The target is the DUF6894 domain-containing protein from Methylobacterium soli.

Target sequence: MPRYTFTVVFGTEAVEQPFVRSLGDADAAWQAARVMIRELMTATADARLISAAMIVTDAAGEIVFELPFAEVMT

Starting nanobody, numbered sequentially along the chain: DVQLVESGGGSVQAGGSLRLSCAASGRTSDILKTAWFRQAPGKEREFVVAIVPMIGSISYADSVKGRFTISVDNAKDTVYLQMNSLKPEDTAVYYCAAELVQLDPDDERDYWGLGTQVTVSS

Predicted complex (target, then binder):
Amino acid sequence: MPRYTFTVVFGTEAVEQPFVRSLGDADAAWQAARVMIRELMTATADARLISAAMIVTDAAGEIVFELPFAEVMT
Amino acid sequence: DVQLVESGGGSVQAGGSLRLSCAASGRTSDILKTAWFRQAPGKEREFVVAIVPMIGSISYADSVKGRFTISVDNAKDTVYLQMNSLKPEDTAVYYCAAELVQLDPDDERDYWGLGTQVTVSS
């Protein structure tokens, strides 16, 4: 199964604790990213999350998609 | 599944220090949030501190701010709690807890260690 790396960024600053998961395809990675964003928003009251985005890369390090937290909140 | 093992508990005089460890094994890559809780005999379990490493977020209970410090060693899948300036009211069993990303709704979200005793004598 393909490996995906999920990284939260605040502007240009990336937090150095990415989440790594093997998933069936990019669609599964998209759904996982949505779940993670919701759970992060629930797990903490960090005001920075309003302007955060999740960048998902594949095993080659290529960006598969970028998902702003604000897009999941609605 | 995830297994959490606390260590580093013991007895210390008021004003002393202890360092607790929470070693995680199993599905450690799925951990979203790690927290410490404590429970004194006859009292409800009390939040102490939590860390969400993916966003660099740390939250301390007011009663421990400035005295306790949480840190993470990702290479060892271990979370540490440095406890300084200990008081008799810090006496409790300290539990490590982990909240996993729940991609499968049938998966358990929350895992707990068995606890480590901390005793602070005056």
């Amino acid at each position: 199964m393909p490996r995906y790396t999920f990284t939260v960024v605040f502007g240009t600053e990336a937090v150095e604790q990415p989440f790594v998961r093997s998933l069936g395809d990019a669609d599964a990675a998209w759904q996982a990213a949505r779940v993670m964003i919701r759970e992060l928003m629930t797990a903490t009251a960090d005001a920075r999350l309003i302007s955060a985005a999740m960048i998902v890369t594949d095993a080659a390090g290529e960006i598969v998609f970028e998902l702003p937290f604000a897009e999941v909140m609605t | 599944d995830v297994q959490l093992v606390e260590s580093g508990g013991g007895s210390v005089q008021a004003g002393g220090s202890l360092r607790l460890s929470c070693a995680a094994s199993g599905r450690t890559s799925d951990i979203l949030k790690t927290a410490w809780f404590r429970q004194a005999p006859g009292k409800e379990r009390e939040f102490v501190v939590a860390i969400v490493p993916m966003i660099g977020s740390i939250s301390y209970a007011d009663s421990v701010k400035g005295r306790f410090t949480i840190s993470v060693d990702n290479a060892k899948d271990t979370v540490y709690l440095q406890m300084n300036s200990l008081k008799p009211e810090d006496t409790a069993v300290y539990y490590c807890a982990a909240e996993l990303v729940q991609l499968d709704p049938d998966d358990e979200r929350d895992y707990w260690g068995l606890g480590t005793q901390v005793t602070v004598s005056s």

All structures and changes in binding described here were computed, not measured.

## Step 1: V101E

The V101E mutation in CDR3 was predicted to impair binding. Val101 had rested against the target's Phe19, on a strand, and Met36, on a helix. Glutamate kept the Met36 contact and formed a salt bridge with the target's Arg21, but it lost Phe19 and brought a negative charge close to the target's Glu39. The binder's Leu32 picked up a contact with Phe19. The salt bridge probably could not pay for charge repulsion and for placing a carboxylate on a greasy patch. The starting design remained the incumbent.

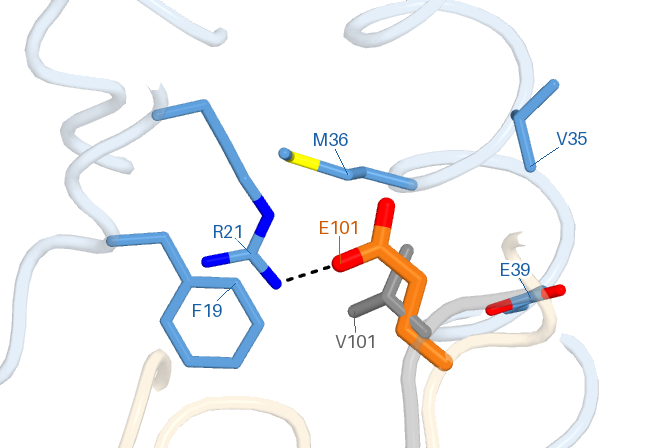
V101E, with the old side chain in gray, the new one in orange, and target residues including Phe19, Arg21, Met36 and Glu39 in blue. Each close-up shows one of several predicted models, with close polar atoms joined by dashes; the description keeps to bonds found in a majority of the models.

## Step 2: I55V

Shortening a CDR2 side chain with I55V was predicted to improve binding. Ile55 had touched the target's Val8, Phe10, Leu40, Thr44 and Leu49, and made a backbone hydrogen bond to Arg48. Valine kept that bond along with Leu40 and Leu49, gave up the others and met Asp46. Meanwhile, the binder's Val52 settled against the target's Ala43, and Ser57 against Thr44. Those gains suggest that removing a methylene let the loop seat more comfortably while preserving its hydrophobic anchor. I55V was carried forward.

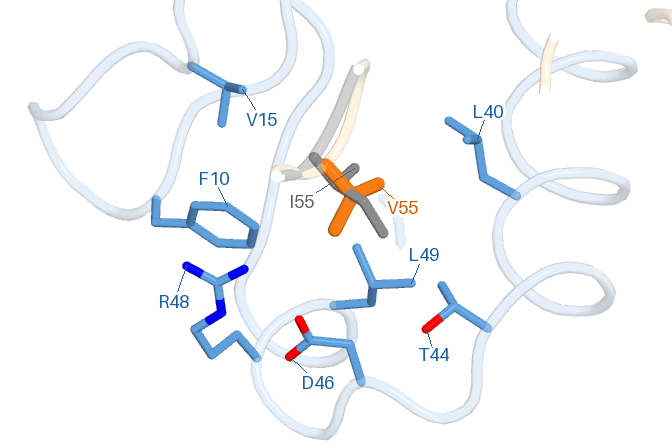
I55V among the target's Phe10, Leu40, Thr44, Asp46, Arg48 and Leu49.

## Step 3: P53S

P53S, also in CDR2, was predicted to be deleterious. Proline and serine both lay against the target's Gln17, and the binder's framework residue Asn74 gained some packing there too, so the contacts did not explain the result. One possibility is that the proline ring helped hold the loop in shape, which a flexible serine would do less well. The incumbent kept Pro53.

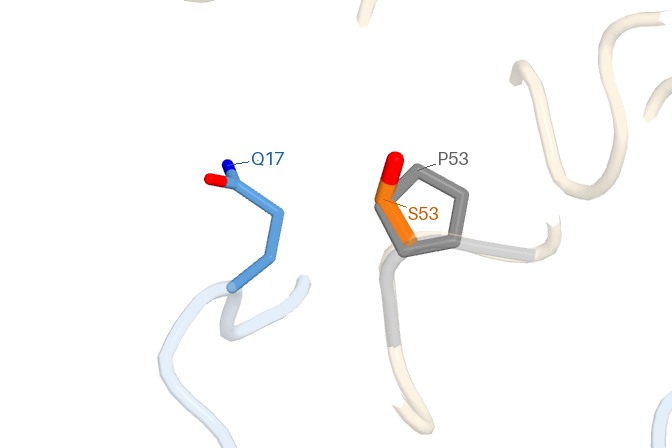
P53S beside the target's Gln17.

## Step 4: V101L

With V101L, the CDR3 change was predicted to stabilize the complex. Leucine preserved valine's contacts with the target's Phe19 and Met36 and extended to Glu39. Unlike the glutamate of step 1, it offered extra reach without a charge, which plausibly suited this largely nonpolar surface. Elsewhere, the binder's Val52 gained contact with the target's Thr44, while its Glu99 now sat near the like-charged Glu39. This design, containing I55V and V101L, became the incumbent.

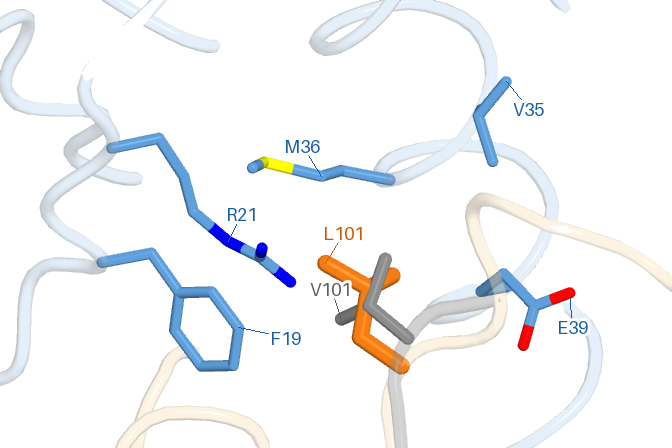
V101L with the target's Phe19, Met36 and Glu39.

## Step 5: G56A and E99R

Together, G56A in CDR2 and E99R in CDR3 were predicted to be beneficial. Gly56 had only grazed the target's Val15 and Arg48, whereas alanine leaned on Val15 and made a backbone hydrogen bond to Arg48. Arg99 found no lasting partner on the target, but it removed the negative charge that Glu99 had held near Glu39. The binder's Val52 lost its contact with Thr44.

Better packing, relief of repulsion or both could account for the gain, since neither mutation was tested alone. Both joined the incumbent.

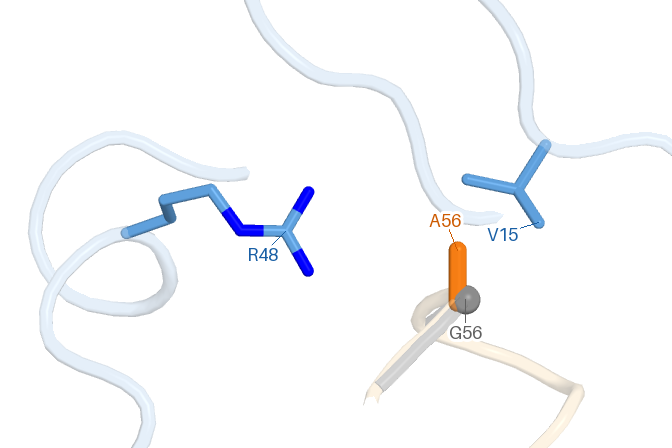
G56A next to the target's Val15 and Arg48.

## Step 6: L100W

Introducing tryptophan into CDR3 through L100W was predicted to destabilize the complex. Leu100 had made only glancing contact with the target's Glu39, and Trp100 did no more. The large ring therefore added nothing visible to the interface, and the contacts left the penalty unexplained. The incumbent was unchanged.

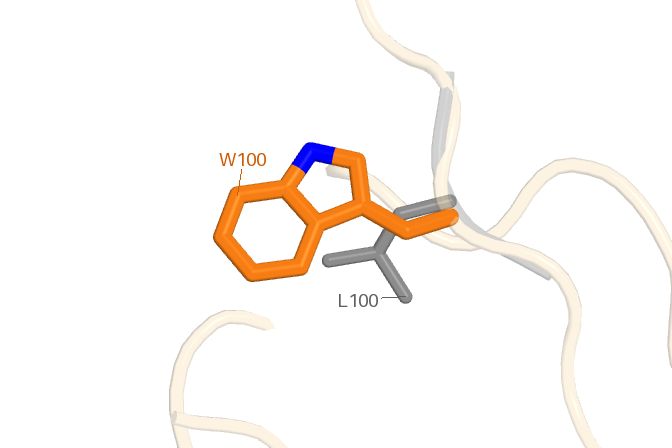
L100W, with no target residue close enough to be drawn.

## Step 7: S57H and L101Y

The pairing of S57H in CDR2 with L101Y in CDR3 was predicted to impair binding. His57 retained serine's hydrogen bond and packing with the target's Thr44, and added both kinds of contact with Asp46. Tyr101 touched Phe19, Met36 and Glu39, as leucine had.

Around them, the interface rearranged. The binder's Leu32 traded the target's Phe19 for Ala43, while Lys33 and Val52 stopped packing against Ala43. The binder's Met54 gained contact with the target's Met36 and the target's own Met54. The bulkier residues may have shifted their neighbors, though the cost could not be assigned to either one. Neither was kept.

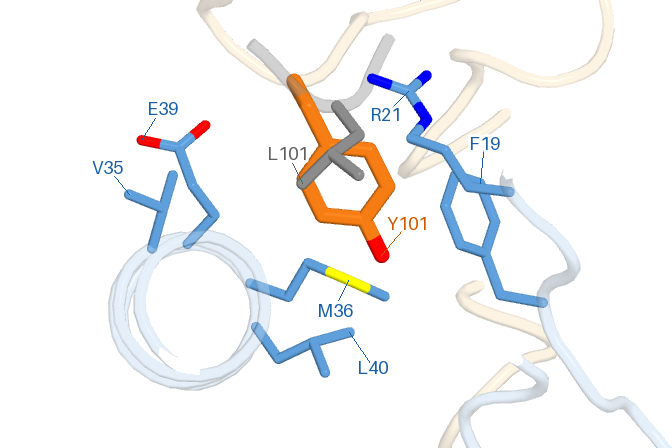
L101Y with the target's Phe19, Met36, Glu39 and Leu40.

## Step 8: L32F

A large loss of binding was predicted for L32F in CDR1. Leu32 had bridged the target's strand residue Phe19 and the helical Glu39 and Leu40. Phenylalanine kept the helical contacts but lost Phe19. The effects spread, as the binder's Lys33 and Val52 lost their packing with Ala43, and Ala56 came away from Val15. Both side chains are hydrophobic, so shape was the likelier problem: a flat, rigid ring may not fit where a branched chain did. Leu32 stayed.

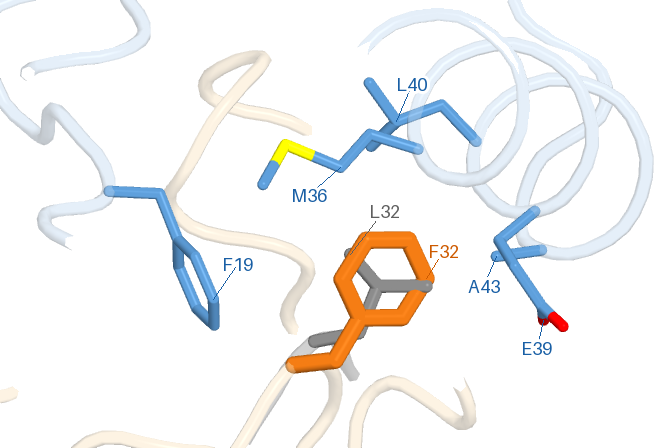
L32F near the target's Phe19, Glu39, Leu40 and Ala43.

## Step 9: L101V and R109Q

Combining L101V and R109Q, both in CDR3, was predicted to be deleterious. Of leucine's partners on the target, valine held only Phe19, losing Met36 and Glu39. Gln109 replaced arginine's salt bridge to Glu39 with a hydrogen bond, and the binder's Leu103 gained contact with the target's Arg21. Reduced packing and the loss of a complementary charge were both plausible causes, but this step could not separate them. The incumbent stood.

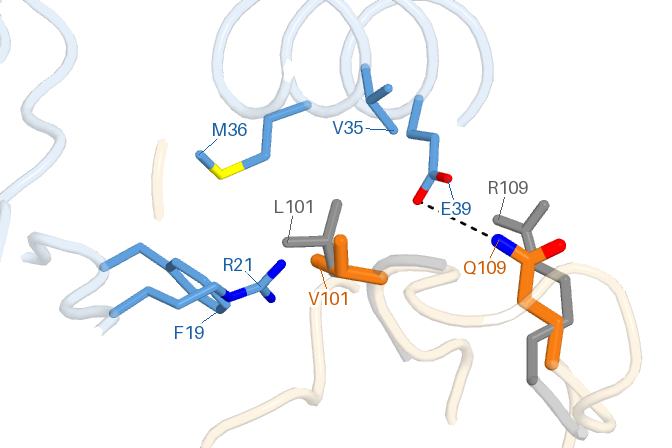
L101V and R109Q with the target's Phe19, Arg21, Met36 and Glu39.

## Step 10: M54W

M54W in CDR2 was predicted to destabilize the complex severely. The binder's Met54 had nestled among the target's Phe6, Val8, Phe19 and Leu40, a hydrophobic cluster between strands and helix. Tryptophan exchanged the Phe6 packing for a hydrogen bond to that residue's backbone, kept the other partners, and also reached the target's Pro18, Met36 and Met54. The binder's Leu32 again left Phe19 for Ala43.

Wider contact need not mean a better fit. A flexible methionine can adapt to a pocket that a rigid indole probably crowds. The mutation was dropped.

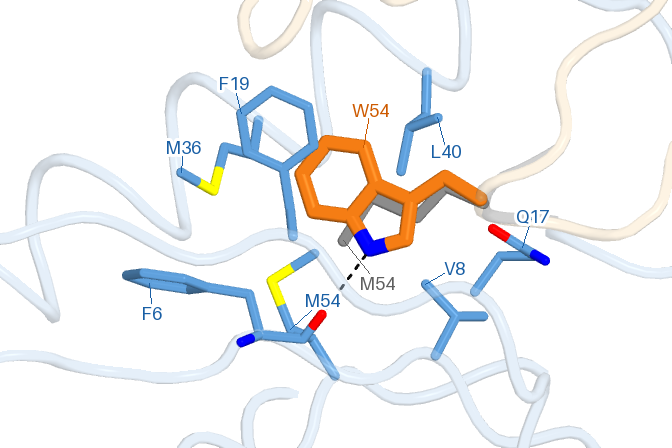
M54W amid the target's Phe6, Val8, Phe19, Met36, Leu40 and Met54.

## Step 11: S29N

The CDR1 mutation S29N was predicted to be essentially neutral. Ser29 had merely brushed the target's Phe19 and Arg21. Asn29 made a backbone hydrogen bond to Arg21, and the binder's Met54 gained contact with the target's Met54. A hydrogen bond at the edge of an interface competes with water, which may be why this one counted for little. The incumbent retained serine.

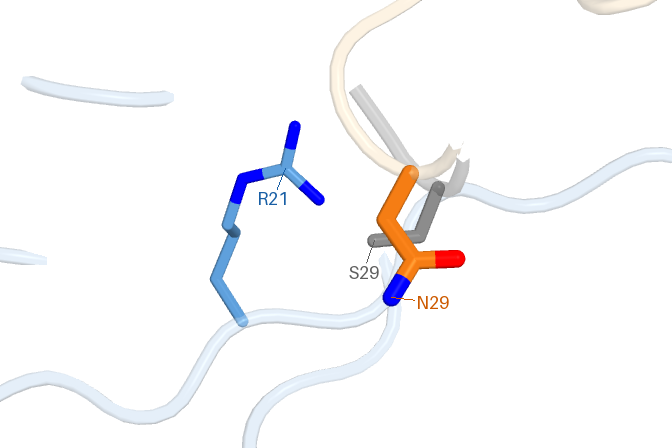
S29N alongside the target's Arg21.

## Step 12: L101V

On its own, the CDR3 reversion L101V was predicted to impair binding. Valine touched the target's Phe19 and Met36 but fell short of Glu39, and the binder's Leu32 lost Phe19. This agreed with step 4 in favoring leucine's extra reach. It also showed that L101V could produce a predicted loss without R109Q, leaving the contribution of Arg109 in step 9 unresolved. Leu101 was retained.

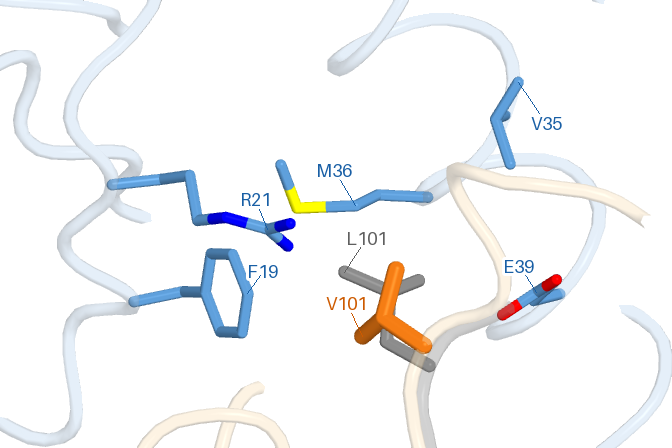
L101V facing the target's Phe19, Met36 and Glu39.

## Step 13: P53W and A56S

Changing CDR2 with both P53W and A56S was predicted to be strongly deleterious. Trp53 hardly met the target's Gln17, against which proline had rested. Ser56 lost alanine's contact with Val15 and its backbone hydrogen bond to Arg48, and only skimmed Gln17. The binder's Val55 also lost its bond to Arg48, Leu32 left Phe19, and Lys33 stopped packing against Ala43, although the binder's Met54 gained contact with the target's Met54.

The pattern suggested a displaced loop. That would fit the shaping role proposed for proline in step 3, but A56S could have contributed as well. Both mutations were discarded.

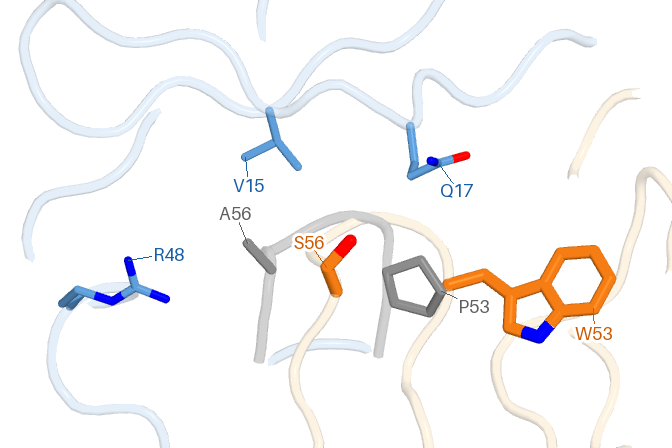
P53W and A56S with the target's Val15, Gln17 and Arg48.

## Step 14: S57Q and L101Y

S57Q in CDR2, accompanied by L101Y in CDR3, was predicted to impair binding sharply. Gln57 preserved serine's interactions with the target's Thr44 and added contact with Asp46. Tyr101 held only Met36, losing Phe19 and Glu39. In CDR2, Val52 parted from the target's Ala43, and Ala56 lost both Val15 and its hydrogen bond to Arg48.

As in step 7, enlarging these positions together seemed to unsettle the neighboring contacts. Tyrosine was common to both steps but was never tested alone, so its share remained uncertain. The incumbent was kept.

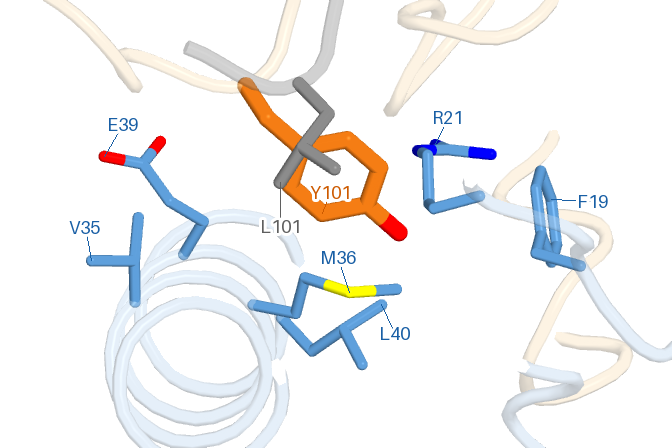
L101Y shown with the target's Phe19, Met36, Glu39 and Leu40.

## Step 15: L32A and S59A

The double mutation L32A in CDR1 and S59A in CDR2 was predicted to destabilize the complex. Ala32 made no steady contact with the target, giving up Phe19, Glu39 and Leu40. Ala59 lost only serine's faint contact with Thr44, while the binder's Leu103 gained contact with Arg21. The space vacated by leucine was the more obvious suspect, although the pair did not isolate it. Neither mutation was carried forward.

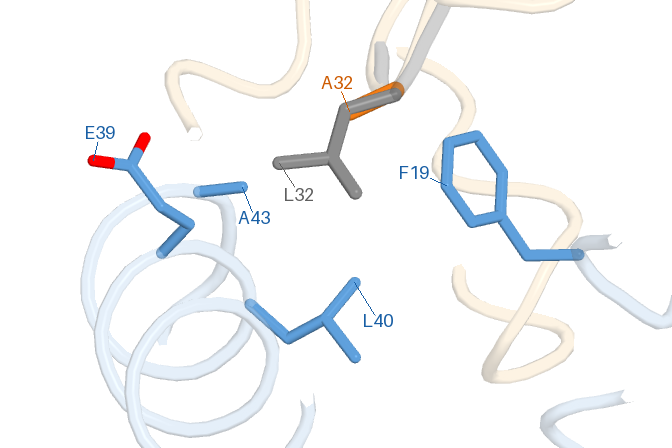
L32A with the target's Phe19, Glu39, Leu40 and Ala43.

## Step 16: L32H

L32H in CDR1 was predicted to be highly deleterious. Histidine stayed against the target's Glu39 but lost the hydrophobic Phe19 and Leu40. Its polar ring probably matched neither the chemistry nor the shape of this spot. Taken with the phenylalanine and alanine variants, this suggested a need for a medium-sized aliphatic side chain. The incumbent again kept Leu32.

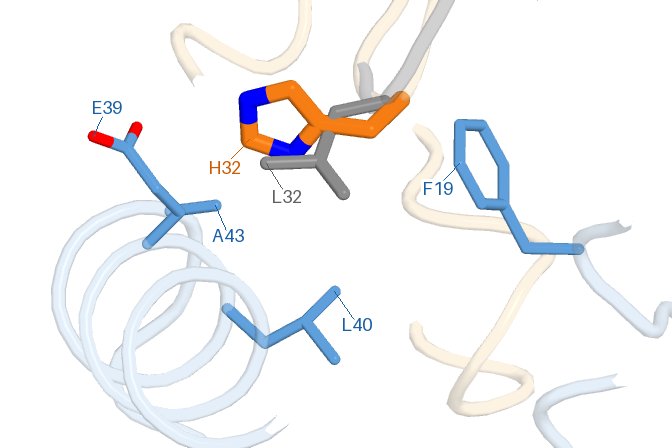
L32H near the target's Phe19, Glu39, Leu40 and Ala43.

## The final design and what the target wants

The best design was the incumbent from step 5, carrying I55V, G56A, E99R and V101L. It was predicted to bind far better than the starting nanobody, and its interface was modelled with confidence.

Final sequence: DVQLVESGGGSVQAGGSLRLSCAASGRTSDILKTAWFRQAPGKEREFVVAIVPMVASISYADSVKGRFTISVDNAKDTVYLQMNSLKPEDTAVYYCAARLLQLDPDDERDYWGLGTQVTVSS

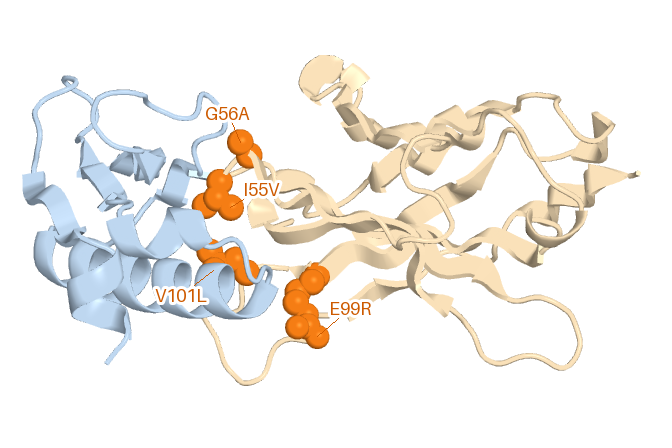
The final complex, with the target in pale blue, the binder in pale orange and the side chains that differ from the start as orange spheres.

The predictions favored moderately sized, nonaromatic side chains on the hydrophobic surface between the target's strands and helices. The binder's Leu32 spanned Phe19 and Leu40, flexible Met54 fitted among Phe6, Val8, Phe19 and Leu40, and Leu101 covered Phe19 and Met36 while reaching Glu39. In CDR2, they favored proline at 53 and a compact valine at 55, which touched the target's Val8, Leu40 and Leu49. Val55 and Ala56 both made backbone hydrogen bonds to the target's Arg48. Alanine at 56 and arginine in place of the acidic Glu99 were supported as a pair.

Around this core, the binder's Asp30 and Arg109 formed salt bridges with the target's Arg21 and Glu39, respectively. Lys33 hydrogen-bonded to the backbone of Ala43, Ser57 to Thr44 and Asn74 to Gln17, while Val52 rested against Ala43 and Leu103 against Ala32 and Val35. These belonged to the favored model, though their individual worth was not established.

The predictions argued against rings at binder positions 32 and 54, tryptophan at 100, an acidic or shorter side chain at 101, and enlarging 57 and 101 together. An added hydrogen bond or salt bridge did not by itself bring a predicted gain, especially when it came at the expense of the surrounding hydrophobic fit.